A binder at this site on the Holliday junction resolvase from Schitoviridae faced a mixed chemical problem: it had to cover nonpolar side chains on a helix and a strand while accommodating charges of both signs around them. Nothing was tested at the bench; all structures and effects on binding were computed predictions.

Target sequence: MYKLIAPLRVHKSKAKLLSLNLNAYRNEHHMSLNNAKANFKKIMEEQIRALPKFSKVHLTYVFYPGTKHLSDVGNACTIVDKFFADALVELGKLPDDNYLYIPELVFRMGSIDRENPRVEIFIKEID

Starting nanobody: EVQLVESGGGLVQPGGSLTLSCAASGFIDRILEMAWYRQAPGKKRELVAGIDSGGGTFYADSVKGRFTISRDNAKNSVYLQMNSLRAEDTAVYYCAALIFYREDRIFRMYWGQGTLVTVSS

Numbering is sequential along each chain, not by an antibody scheme, and residues are the binder's unless assigned to the target. At the start, CDR3 lay against the target helix around I43, CDR1 and CDR2 met target K3, and framework residues reached both ends of the target chain. Each variant was made from, and compared with, the best design so far, called the working design.

## Variant 1: I106V, F107I, M109L

Predicted affinity after I106V, F107I and M109L stood far below that of the working design. I106 had touched target K42, M109 had lain along target E46, Q47 and A50, and the F107 ring had nestled among target I5, I43, M44 and Q47. Shorter side chains may have underfilled this surface, although no reliable pose emerged to show it.

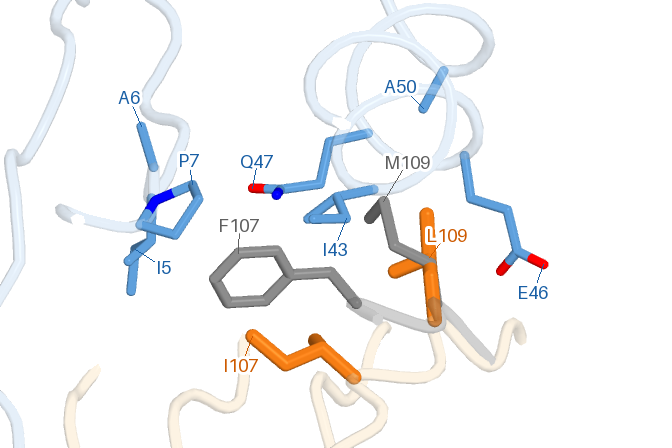
F107I and M109L overlaid on the earlier pose near target I5, I43 and Q47, with old side chains gray, new ones orange and target residues blue. Throughout, dashed lines are the polar contacts of just the one model drawn; a bond that most other predictions lack is treated as absent in the text.

## Variant 2: L98E, R105K, F107I

The variant carrying L98E, R105K and F107I showed a large loss in computed affinity. L98 had shared target I5 and Q47 with F107, while R105 had hydrogen-bonded to the backbone of target R9. The new contacts were uncertain, but burying a carboxylate beside a diminished nonpolar cluster would plausibly be costly.

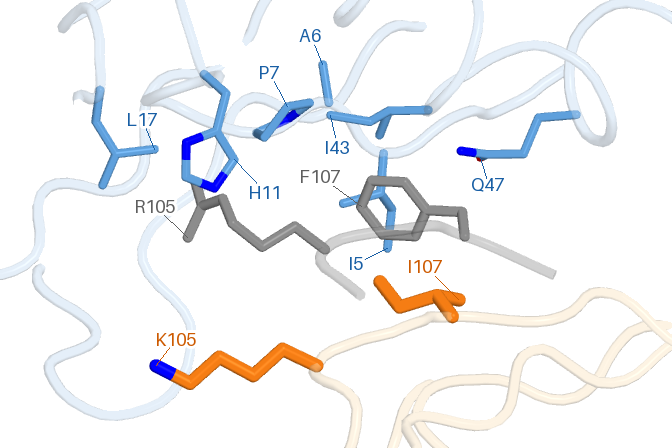
F107I and R105K on the earlier pose, near target I5, L17 and I43.

## Variant 3: R105D, F107L, M109L

Next to the working design, the R105D, F107L and M109L variant was predicted to bind far worse. It could not be placed with confidence. Leucine kept position 107 nonpolar but lacked the ring's flat face, and aspartate reversed the charge of a side chain that had rested on target L17. Any of the three replacements could have mattered.

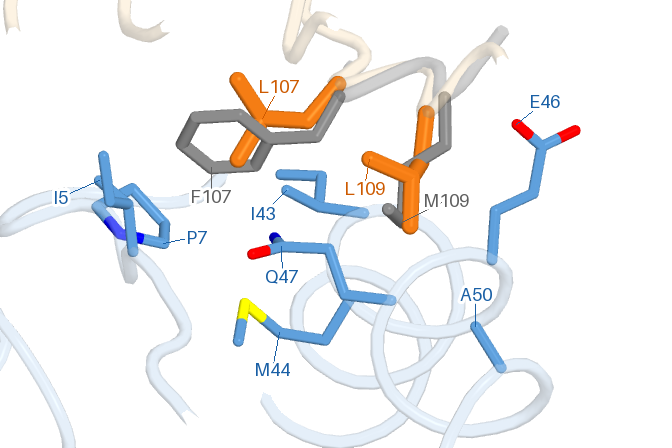
F107L and M109L near target I43, E46 and Q47.

## Variant 4: F58N, F107I

F58N with F107I put modelled affinity far below the working design's. F58 had lain against target K3, and a lysine's hydrocarbon stem suits an aromatic neighbour. Two rings were removed at once and no dependable pose remained, so their contributions could not be separated.

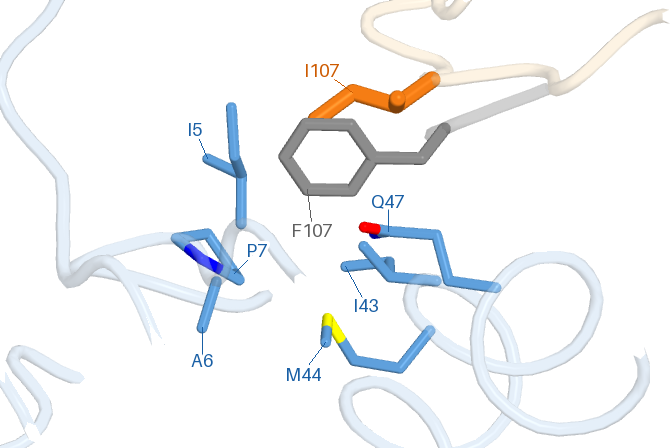
F107I on the earlier pose, among target I5, I43, M44 and Q47.

## Variant 5: R102E, R108H

Combining R102E and R108H brought a large predicted loss in affinity. R102 had hydrogen-bonded to the backbone of target E115, and R108 had formed a salt bridge with target E46. Histidine, shorter and mostly neutral, would probably sustain that bridge poorly, though the new geometry was unresolved.

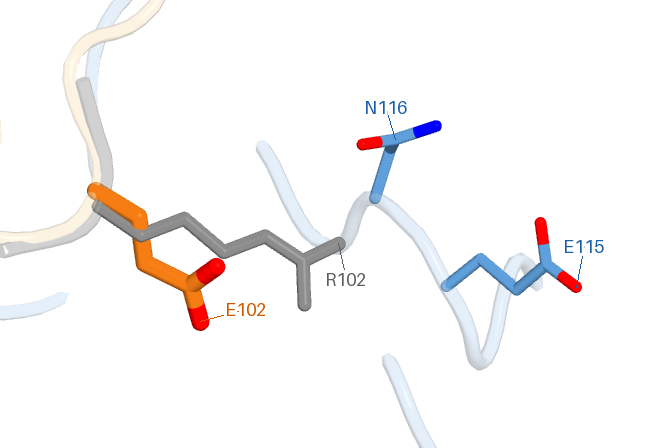
R102E on the earlier pose, beside target E115 and N116.

## Variant 6: G54D, R105K, I106V

With G54D, R105K and I106V, the nanobody was expected to bind much less well than the working design. G54 had made no steady contact, and the other replacements were conservative changes beside target R9, L17 and K42. Without a trustworthy new pose, the contacts did not explain so large a loss.

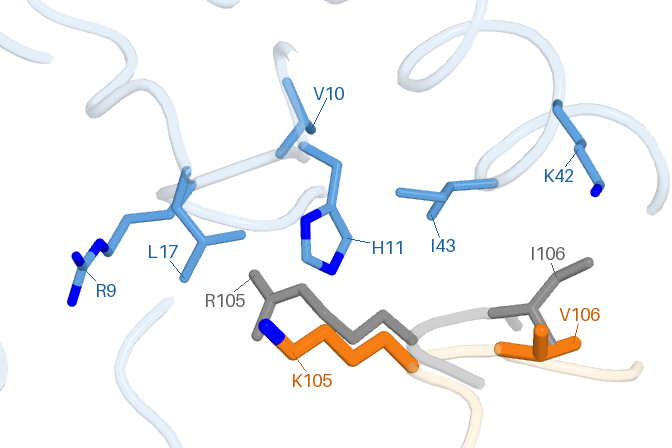
R105K and I106V on the earlier pose, near target R9, L17 and K42.

## Variant 7: R102E, I106V

Predicted affinity after R102E and I106V stood above that of the working design, and both were carried forward. V106 still rested on target K42, while E102 gave up the hydrogen bond to target E115 and M109 lost its packing against target E46 and A50. These contacts did not account for the gain. The result did shift suspicion toward R108H in variant 5, and toward G54D or R105K in variant 6.

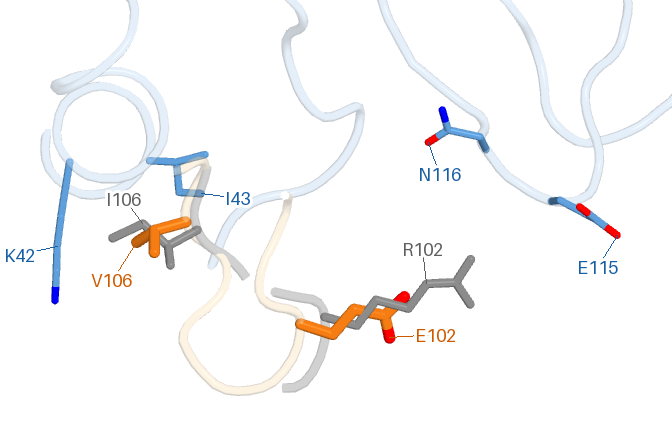
I106V and R102E with target K42, I43, E115 and N116.

## Variant 8: E33H, R105K, F107V

The E33H, R105K and F107V variant registered a steep loss in computed affinity. Its placement was uncertain. E33 had paired with the positive charge of target K3, so histidine probably weakened that salt bridge, while valine offered much less surface to the patch around target I43.

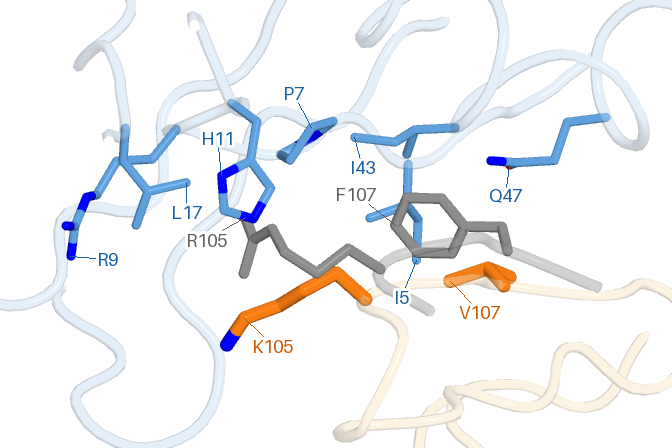
F107V and R105K on the earlier pose, near target I5, R9 and I43.

## Variant 9: E33L, F58V, F100Y

Compared with the working design, E33L, F58V and F100Y gave far worse predicted binding. Two partners of target K3 changed together, one losing its charge and the other its ring. F100 had only grazed target I43, which made the K3 contacts the likelier cause, although no convincing pose was available to check.

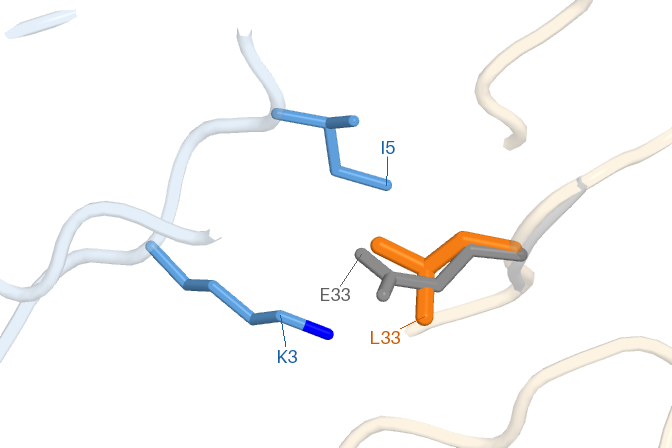
E33L on the earlier pose, beside target K3 and I5.

## Variant 10: R105K, F107N

Modelled affinity after R105K and F107N fell far below the working design's. R105 had bonded to the backbone of target R9, and F107 to that of target I43. The new arrangement was undetermined. Asparagine could in principle keep the main-chain bond at 107, but its small polar amide probably suited the nonpolar surroundings poorly.

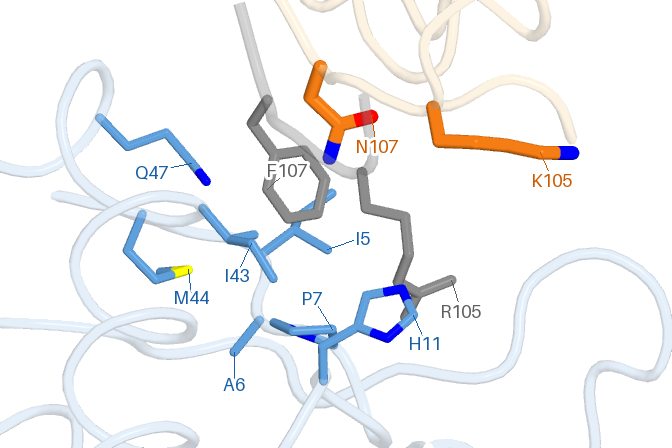
F107N and R105K on the earlier pose, near target I5, H11 and I43.

## Variant 11: L98V, R105N, R108K

The variant with L98V, R105N and R108K showed a gain in predicted affinity and became the working design. N105 settled against target I43 in place of the bond to target R9, K108 kept the bridge to target E46, and V98 only brushed target I5 and Q47. Elsewhere, D52 gained a salt bridge with target R118, and E33 met target I5 but neared the like charge of target E120. The new attractions may have outweighed the costs, though no replacement was isolated.

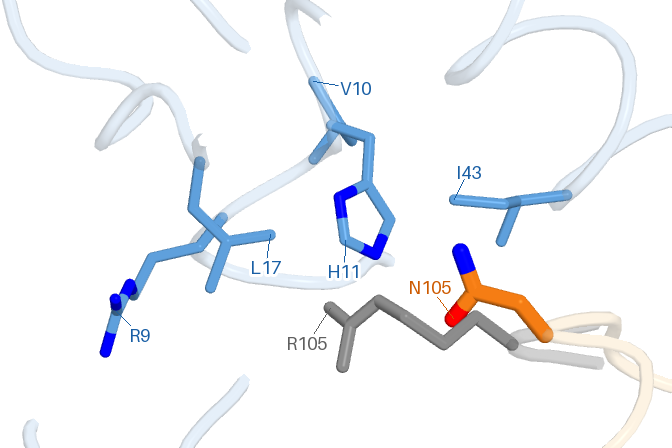
R105N with target R9, L17 and I43.

## Variant 12: L32N, K108R

Next to the working design, the L32N and K108R variant was predicted to bind far worse. L32 had leaned on target I5, whereas N32 scarcely reached target I5 and N116. F58 shifted from target K3 to M1, and D61 lost its salt bridge to target K124. Because R108 preserved the bridge to target E46, the polar replacement at 32 seemed the likelier cause.

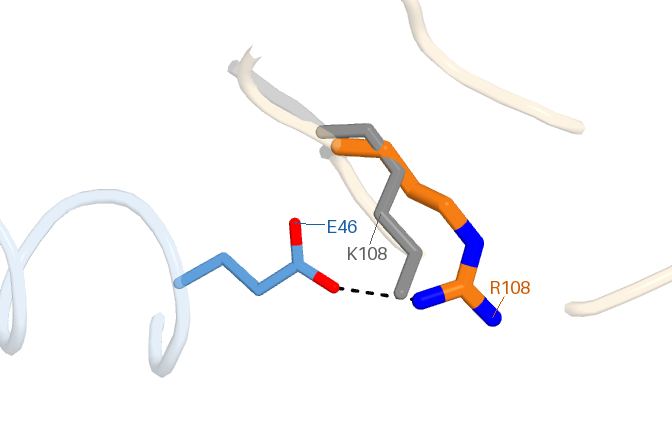
K108R beside target E46.

## Variant 13: G56I, F58V, N105P

G56I, F58V and N105P left computed affinity far below that of the working design. G56 had lacked a steady contact, F58 had touched target K3 and F122, and N105 had met target I43. No reliable pose distinguished among added bulk, a missing ring and proline's backbone constraint as causes.

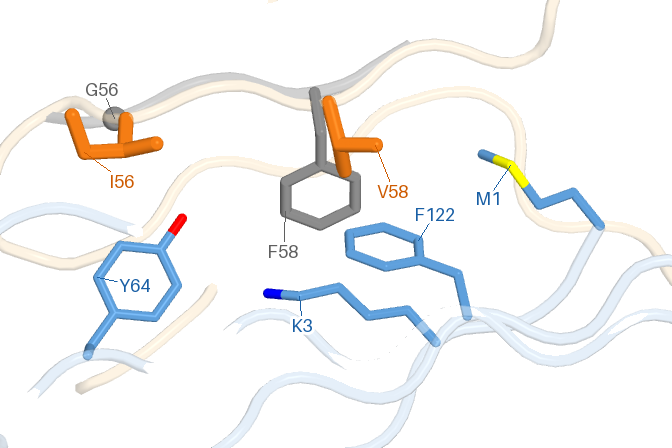
F58V and G56I on the earlier pose, near target K3, Y64 and F122.

## Variant 14: D52W, F107A, K108L

Together, D52W, F107A and K108L produced a large predicted loss in affinity. The replacements removed the charges that had paired with target R118 and E46 and cut the ring at 107 back to a methyl group. Each was a plausible cost, but the complex could not be modelled confidently.

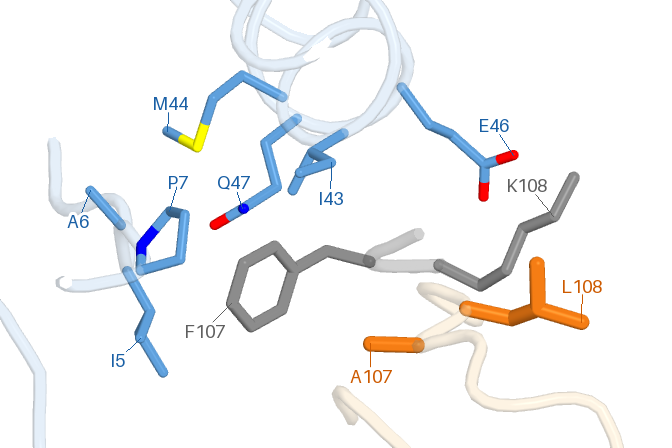
F107A and K108L on the earlier pose, near target I5, I43 and E46.

## Variant 15: V106I, F107L, M109L

The V106I, F107L and M109L variant was expected to bind much worse than the working design. Its pose was unresolved. Isoleucine had already fitted against target K42 at the start, so the two leucines, shared with variant 3, more probably disturbed the fit along the target helix.

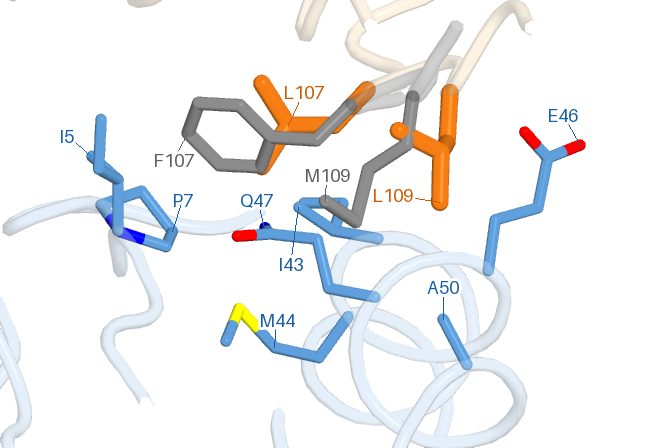
F107L and M109L near target I43, M44 and Q47.

## Variant 16: F58A, N105P, K108R

Predicted affinity after F58A, N105P and K108R stood far below the working design's. Arginine had paired with target E46 before, which pointed instead to lost ring contacts with target K3 and F122, or to proline distorting CDR3. There was no dependable pose to settle the question.

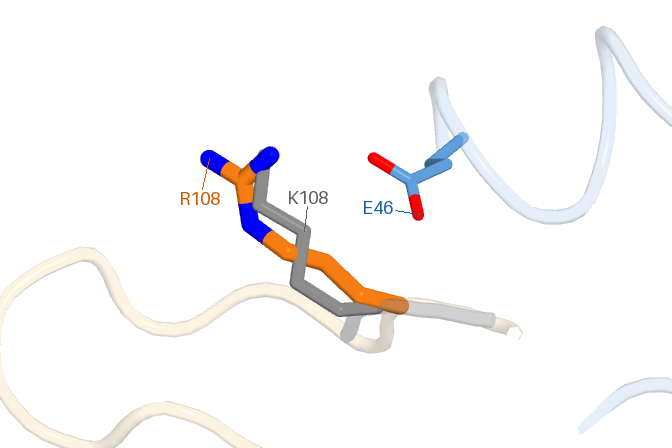
K108R on the earlier pose, beside target E46.

## Variant 17: V98L, V106K, K108R

The variant carrying V98L, V106K and K108R gained computed affinity, and all three replacements were kept. L98 regained close contact with target I5 and Q47, R108 held the bridge to target E46, and K106 only skimmed target K42 and I43. E33 drew away from target I5 and the like-charged target E120. Fuller packing at 98 or reduced repulsion may have helped, but neither was tested alone.

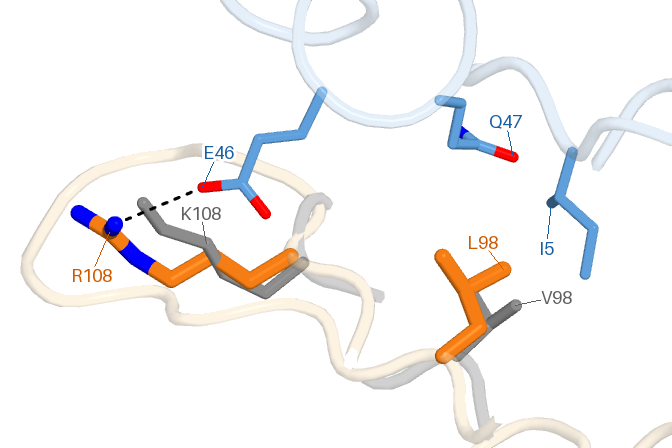
V98L and K108R with target I5, E46 and Q47.

## The resulting design

Variant 17 ranked highest, with far better predicted binding than the start and a confidently modelled interface. Its net replacements were R102E, R105N and I106K.

Final nanobody: EVQLVESGGGLVQPGGSLTLSCAASGFIDRILEMAWYRQAPGKKRELVAGIDSGGGTFYADSVKGRFTISRDNAKNSVYLQMNSLRAEDTAVYYCAALIFYEEDNKFRMYWGQGTLVTVSS

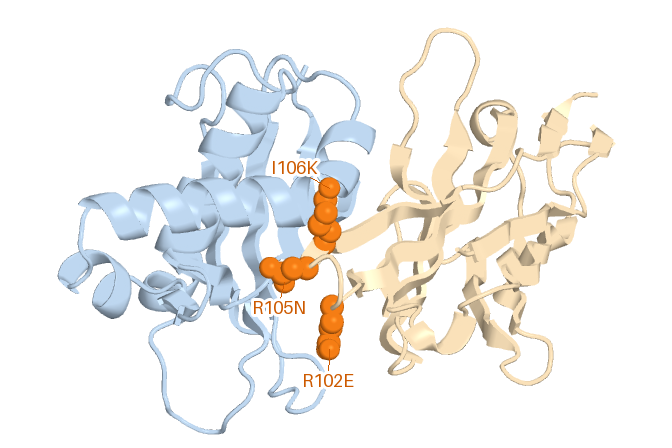
The whole final complex, with the target pale blue, the binder pale orange and side chains that differ from the start as orange spheres.

The predictions favored a nonpolar centre over target I5 and the adjoining helix: phenylalanine at 107, supported by leucines at 32 and 98 and methionine at 109. Around it they favored an aromatic ring at 58 and an acid at 33 for target K3, an acid at 52 for target R118, and arginine or lysine at 108 for target E46. Positions 102, 105 and 106 accepted quite different side chains in some combinations.

They disfavored every variant that lost the ring at 107 or 58, removed one of those paired charges, made 32 or 98 polar, or put proline at 105. Because replacements always came in groups, these preferences were inferred from combinations rather than established for single residues.